Q: What is the target?

A: It is an SRPBCC domain-containing protein from Methylobacterium, possibly just one domain of it. The site spans several strands, with neighbouring loops and helices.

Q: The binder is a 64-residue minibinder, and these are the starting sequences.

Target: MSKDPIISLAKIAKKIKVRDHYLACRLETKADDAYRAWRDPNSFLRWFVPPELSVVSYEHDDAMNKIVLENNLGDEIGYRLRYNRDKPNSIIQLSVGLYFDDQREGENEASFTVKFDELSELCDMLGEETKVTFVQLLIRHPTVSAWYSADGCGLHKQWTSAFERYVARAEAR

Binder: MTEEEIIKEAIRIAVEAIKKDKRGQFGIVFDSDGDDDDDVDPDELFDLMKDIYKEAVKIVKEEQ

Computed backbone of the complex, before any changes:
Amino acid sequence: MSKDPIISLAKIAKKIKVRDHYLACRLETKADDAYRAWRDPNSFLRWFVPPELSVVSYEHDDAMNKIVLENNLGDEIGYRLRYNRDKPNSIIQLSVGLYFDDQREGENEASFTVKFDELSELCDMLGEETKVTFVQLLIRHPTVSAWYSADGCGLHKQWTSAFERYVARAEAR
Amino acid sequence: MTEEEIIKEAIRIAVEAIKKDKRGQFGIVFDSDGDDDDDVDPDELFDLMKDIYKEAVKIVKEEQ
């Protein structure tokens, strides 16, 4: 079970206009597999969506994923995830738009930036010849107010749990 | 906290994560008051944190 300790990196943080969430892990898999779990729409959906929510609709192409989820009361949450950066096996950056019913798109969008690095030195640490990929995820909000709004809605807990499912899914392979 | 103290703390967190689970999953929340002029470049942050993680792995190996 992972811990999520809170640390202030004061010198780096003094340049940040918004509150960031940083997550990282080590996967015993190739960067290609770690990357495809994000980029392949069916794989992404399986780990990203909380198990307590149902998928109402999922539309996707090479540039965007649109996901509509609902809870057991019929309340809907929509995601629009646009790929701003996409360097295979290396880095993905998504604009993360959230909608409730007919809310206007794109205002206060967060971003997910995920980096994949194969590290042979970590393989030597474990005495194994398994490919190891270091995965880093930065979740960034445009303002402090947007960060607090997302936190108050439980989105940071939801996204941290999604990352935990991503890690667990990679381990099961 | 000085830059050195922050780096040492990040290394400590990474070491503890690796000792707990070989997947070494950990998280950090960056605190900001919103008055800063520039955002940290994600690429620069990733390079720094990768170096921190590599140092943590080295420390764990040396303790074995």
């Amino acid at each position: 079970m992972s811990k999520d300790p809170i640390i202030s990196l004061a010198k780096i943080a003094k340049k940040i206009k918004v509150r960031d969430h940083y997550l990282a892990c080590r996967l015993e898999t190739k960067a290609d597999d770690a990357y495809r779990a994000w980029r392949d729409p069916n794989s992404f959906l399986r780990w990203f969506v909380p198990p307590e929510l149902s998928v109402v609709s999922y539309e996707h192409d090479d540039a965007m994923n649109k996901i509509v989820l609902e809870n057991n009361l019929g309340d809907e949450i929509g995601y629009r995830l646009r790929y701003n950066r996409d360097k295979p096996n290396s880095i993905i950056q998504l604009s993360v738009g959230l909608y409730f019913d007919d809310q206007r798109e794109g205002e206060n969008e967060a971003s997910f930036t995920v980096k994949f690095d194969e590290l042979s030195e970590l393989c030597d640490m474990l005495g194994e010849e398994t490919k190891v990929t270091f995965v880093q995820l930065l979740i960034r909000h445009p303002t402090v107010s947007a960060w607090y709004s997302a936190d108050g809605c439980g989105l940071h807990k939801q996204w941290t749990s999604a990352f935990e499912r991503y890690v667990a899914r990679a381990e099961a392979r | 906290m000085t830059e050195e103290e922050i780096i040492k703390e990040a290394i400590r967190i990474a070491v503890e994560a690796i000792k707990k689970d070989k997947r070494g999953q950990f998280g950090i929340v960056f605190d900001s008051d919103g008055d800063d002029d520039d955002d940290v470049d994600p690429d620069e942050l990733f390079d720094l944190m990768k170096d921190i993680y590599k140092e943590a792995v080295k420390i764990v190996k040396e303790e074995q």

What kind of evidence is there?

A: All structures and changes in binding are computed, not measured. Each design is compared with the parent sequence, the best one so far.

Q: Does the binder edit pair Q25D+F30L weaken binding?

A: Yes, it is predicted to. On the binder's strand, F30 touches target L9, I16, D20 and Y22, with a backbone hydrogen bond to D20; leucine keeps only I16. Loop residue 25 also leaves target C25 and F163, and the binder shifts. Either edit could be responsible.

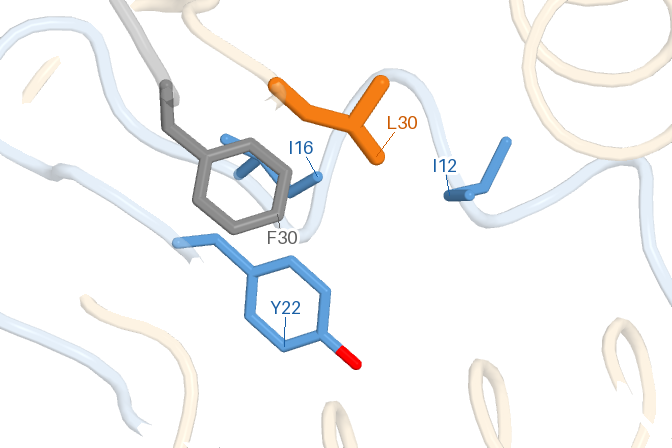
F30L near target I12, I16 and Y22, with the old binder overlaid on the new pose, the old side chain gray, the new orange and target residues blue. Dashes in these pictures mark polar contacts in a single prediction; the discussion ignores those that don't recur across predictions.

Q: Does M1E+I28P compromise recognition of the target?

A: Yes, predicted recognition suffers. Residue 1 makes no lasting contact either way, but strand residue I28 loses its packing against target I7 and Y22 and its backbone hydrogen bond to Y22. Proline has no amide hydrogen to donate, so it probably disrupts strand pairing.

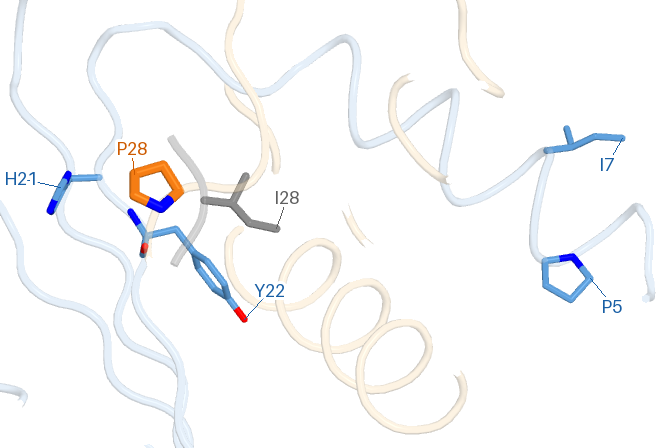
I28P near target P5, I7, H21 and Y22.

Q: Is I28V+K50V a neutral change as far as binding goes?

A: No, it is predicted to be detrimental. V28 keeps the backbone bond, but the shorter side chain loses target I7 and Y22. In the second helix, V50 still touches target F134 but gives up lysine's salt bridge to target D117. The two effects cannot be separated.

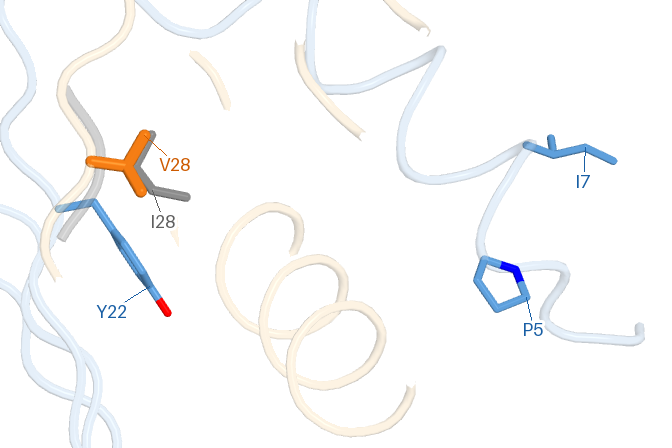
I28V near target P5, I7 and Y22.

Q: Does F30N+L48F make this binder stickier to the target?

A: No, less sticky in the prediction. Small, polar N30 holds none of phenylalanine's contacts, and F48, in the second helix, loses leucine's contact with target I12. The binder moves, and I28 loses its backbone bond too, suggesting a loosened strand.

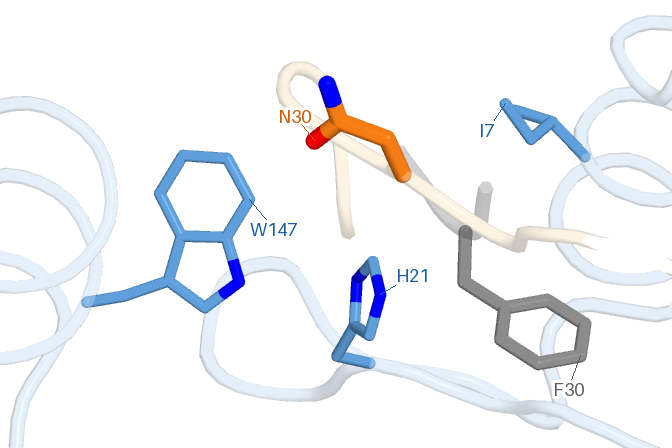
F30N with target I7, H21 and W147, the old binder overlaid on the new pose.

Q: Does F30K+P42E weaken binding?

A: Yes, modelled binding is weaker. K30 touches target I16 and hydrogen-bonds to the target's A13 backbone, but loses L9, D20 and Y22 as the binder shifts. E42, in the second helix, adds a salt bridge to target R85 and hydrogen bonds to Q93 and T113. These gains apparently cannot replace the aromatic ring.

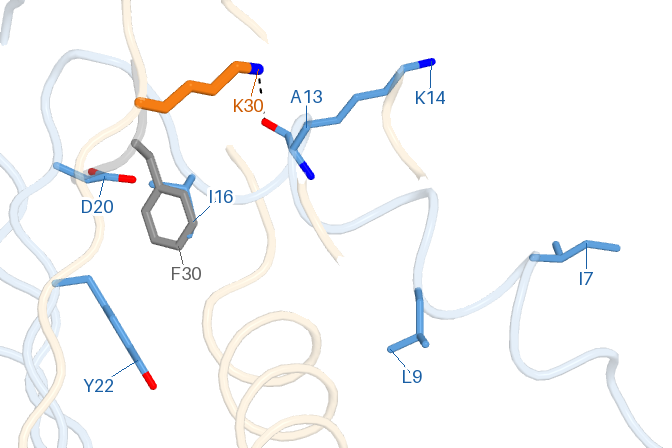
F30K near target L9, A13, I16, D20 and Y22.

Q: Does E3Q compromise recognition?

A: No, predicted recognition is essentially unaffected. In the first helix, E3 only grazes target K11, while neutral glutamine rests against target A10 and K14. The added contact brings no clear benefit, so the starting sequence remains the parent.

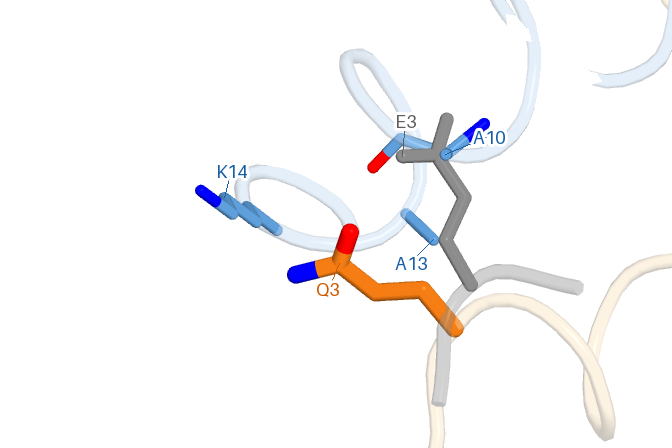
E3Q near target A10, A13 and K14, the old binder overlaid on the new pose.

Q: Is D39Y+K54L a neutral change?

A: No, it is predicted to be beneficial, and becomes the parent sequence. Loop residue 39 trades hydrogen bonds with the backbone of target K15 and K17 for contact with R19. In the second helix, residue 54 trades a salt bridge with target E121 for hydrophobic contact with L122. Added packing may outweigh the polar losses, which include K50's salt bridge, but neither edit is tested alone.

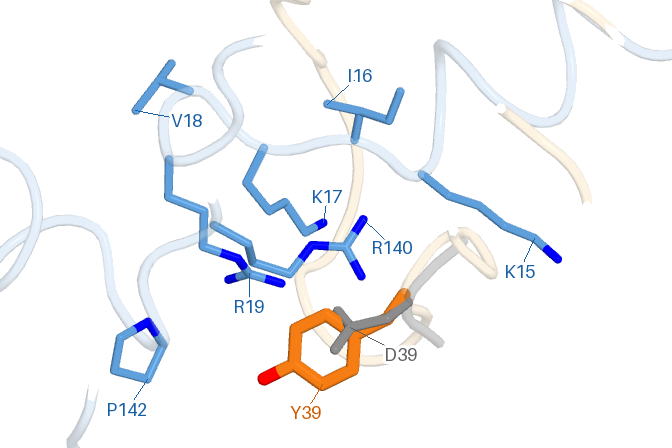
D39Y near target K15, K17, R19 and R140.

Q: Does E3R make the binder stickier?

A: Yes, stickier by prediction, and it is carried forward. Glutamate skims target A10 and K14, and arginine only skims K11 and I12, so direct contacts do not explain the gain. The binder resettles, bringing its E9 and I28 against target I7 and its I13 against target P5, while Y39 leaves target R19.

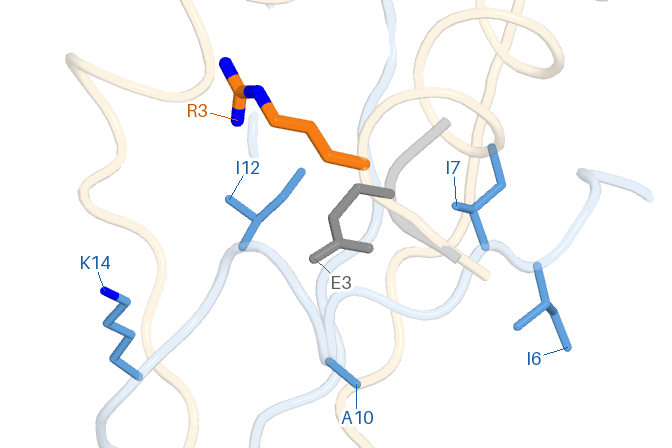
E3R near target A10, I12 and K14.

Q: Does D21I+F46V weaken binding?

A: Yes, the predicted loss is large. In the second helix, F46 lies among target Y22, T113, K115, Q136 and L138; valine no longer reaches Y22 or T113. Loop residue 21, previously free, now touches target P5, and the binder shifts. An underfilled pocket is a plausible cause, though D21I may contribute.

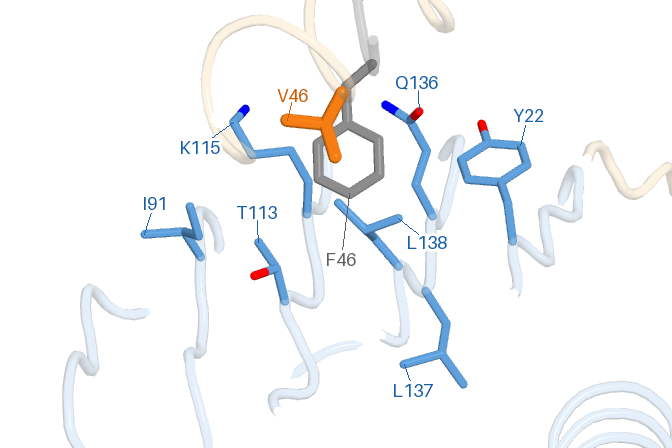
F46V among target Y22, T113, K115, Q136 and L138.

Q: Does D38F+Y53M compromise recognition?

A: No, it looks unaffected in the prediction, and the parent stays. D38 only brushes the target stretch from A13 to V18, and phenylalanine finds no stable partner. In the second helix, M53 keeps tyrosine's contacts with target R26 and F134 but loses L122, so a flexible hydrophobic chain seems adequate there.

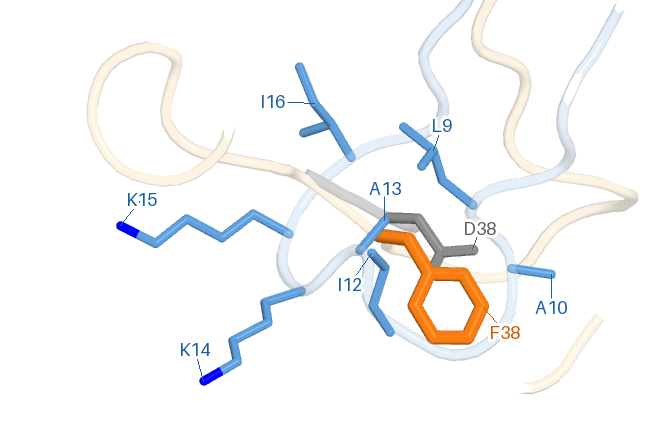
D38F near target A13, K14, K15 and I16.

Q: Is P42D+K58A a neutral change?

A: Yes, about neutral as computed, and it is not kept. Residue 42 exchanges contact with target L138 and R140 for a salt bridge to R85 and a hydrogen bond to Q93. Further along that helix, A58 loses lysine's contact with target M125. Gains and losses may cancel.

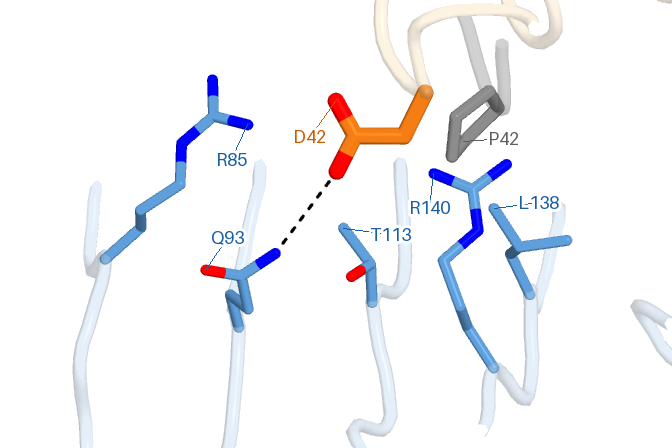
P42D near target R85, Q93, L138 and R140.

Q: Does Q25L make the binder stickier?

A: No, it is predicted to be about equally sticky, so glutamine stays. Both side chains touch target C25, F163 and E164, which suggests that filling this space matters more than polarity.

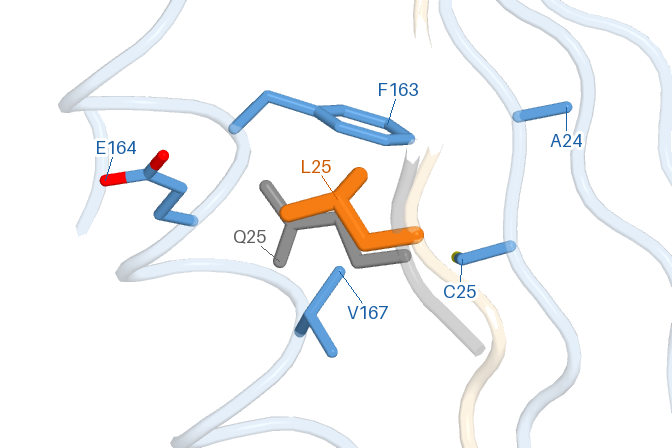
Q25L near target C25, F163 and E164.

Q: Does A10M weaken binding?

A: No, modelled binding looks unaffected, and the parent stays. In the first helix, alanine sits just within reach of target I7, while methionine makes no persistent contact. The extra hydrophobic bulk seems to go unused.

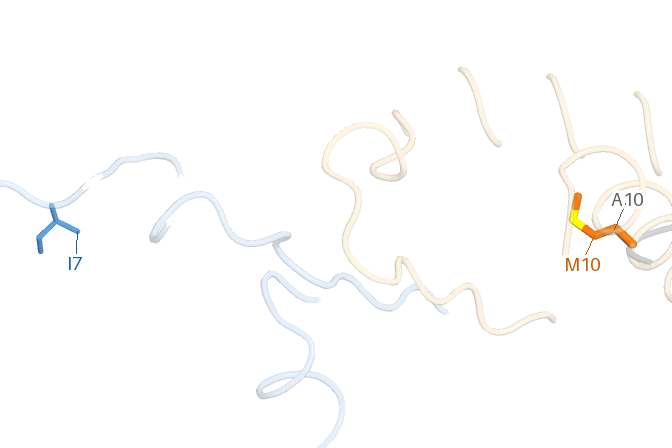
A10M near target I7.

Q: Does G24D+D43E compromise recognition?

A: No, predicted recognition improves, and this becomes the parent sequence. Loop residue G24 hardly meets the target, whereas aspartate forms a salt bridge with target R26. In the second helix, the longer E43 keeps the salt bridge to target R85 and also reaches I91. Binder S32 gains a backbone bond to target K17 as well. Both acids suit their arginine partners, but the credit cannot be divided.

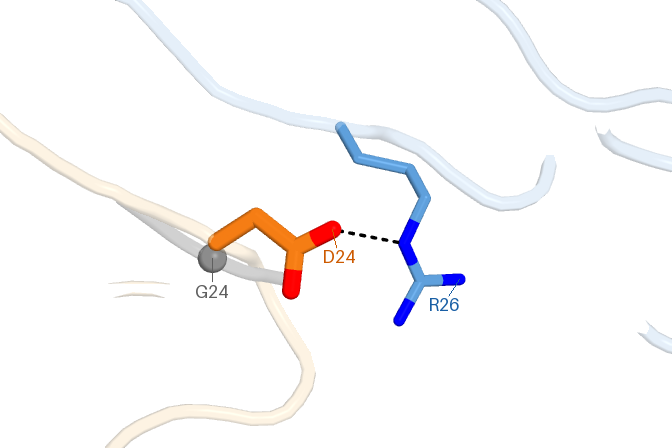
G24D beside target R26.

Q: Is D31Y a neutral change?

A: No, it is computed to be detrimental. Strand residue D31 makes a backbone hydrogen bond with target L9, touches A10 and I16, and forms a salt bridge with R19. Tyrosine keeps only A10, so a small acid probably fits here better than a bulky, uncharged ring.

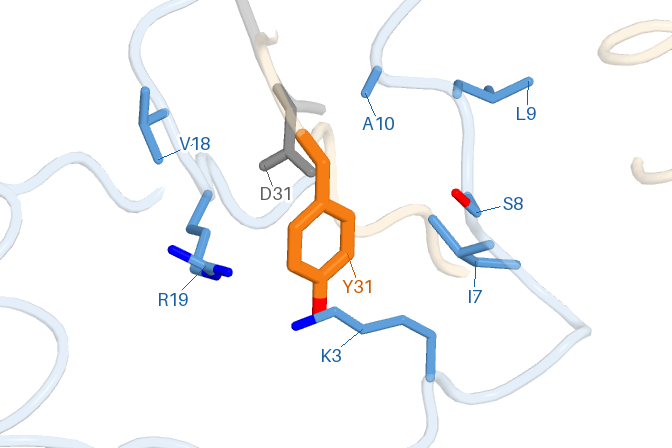
D31Y near target L9, A10 and R19.

Q: Does F26M make the binder stickier?

A: No, it is predicted to be far less sticky. Strand residue F26 rests against target Y22 and A24 and shares a backbone hydrogen bond with A24. With methionine, the binder adopts another pose altogether, with M26 against target V18. The ring probably helps hold the strand in place.

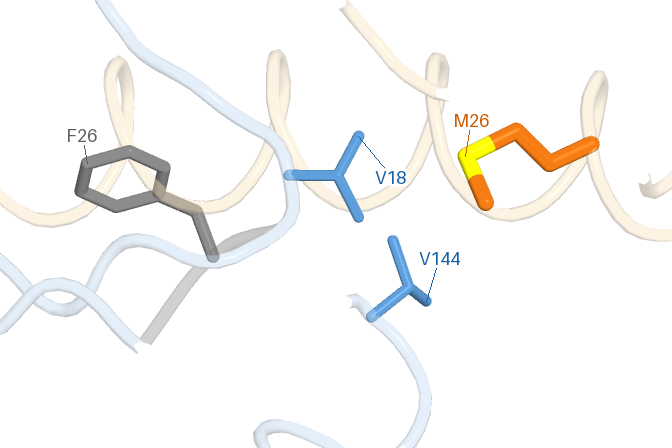
F26M with target V18 and V144, the old binder overlaid on the new pose.

Q: Does I6V weaken binding?

A: Yes, according to the prediction. In the binder's first helix, I6 touches target L9 and K11; valine, one carbon smaller, loses both. The binder shifts and S32 loses its backbone bond to target K17, so this small contact may steady the neighbouring strand.

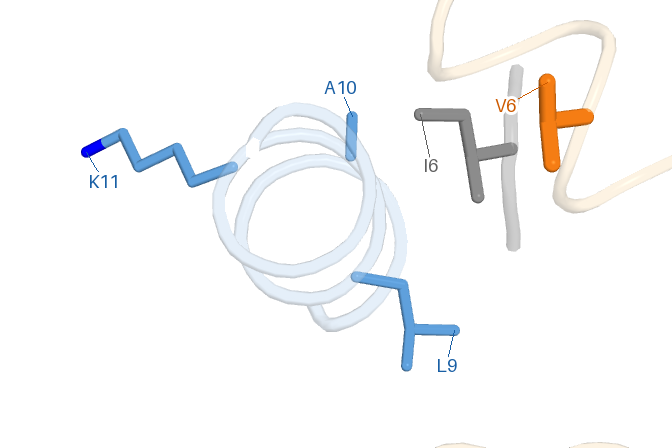
I6V near target L9, A10 and K11.

Q: Which design is best overall?

A: The one carrying E3R+G24D+D39Y+D43E+K54L. It is predicted to bind far better than the start, with a confidently modelled interface.

Final sequence: MTREEIIKEAIRIAVEAIKKDKRDQFGIVFDSDGDDDDYVDPEELFDLMKDIYLEAVKIVKEEQ

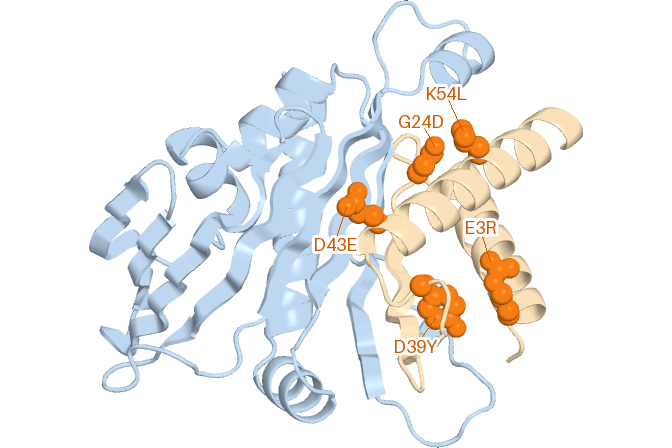
The final complex, with the target pale blue, the binder pale orange and side chains that differ from the start as orange spheres.

Q: What does this target want from a binder?

A: The predictions favor a binder strand that pairs with the target backbone at D20, Y22 and A24, carrying phenylalanine at 26 and 30 and isoleucine at 28. Binder F26, F30 and F46 all gather around target Y22, with F46 also reaching T113, K115, Q136 and L138. Binder I6 belongs against target L9 and K11. The case for F26 and I6 rests on single edits, and that for I28, F30 and F46 on paired ones.

Around this core, the predictions favor acids facing target arginines: binder D31 with R19 and, from a paired edit, D24 with R26 and E43 with R85. Arginine at binder position 3 and the Y39 and L54 pair are also favored, for less clear reasons. Positions 10, 38, 42, 53 and 58 tolerate the changes tried, and 25 accepts glutamine or leucine.

They disfavor replacing the core phenylalanines, shortening I6 or I28, putting proline in the strand, and swapping D31 for a bulky ring.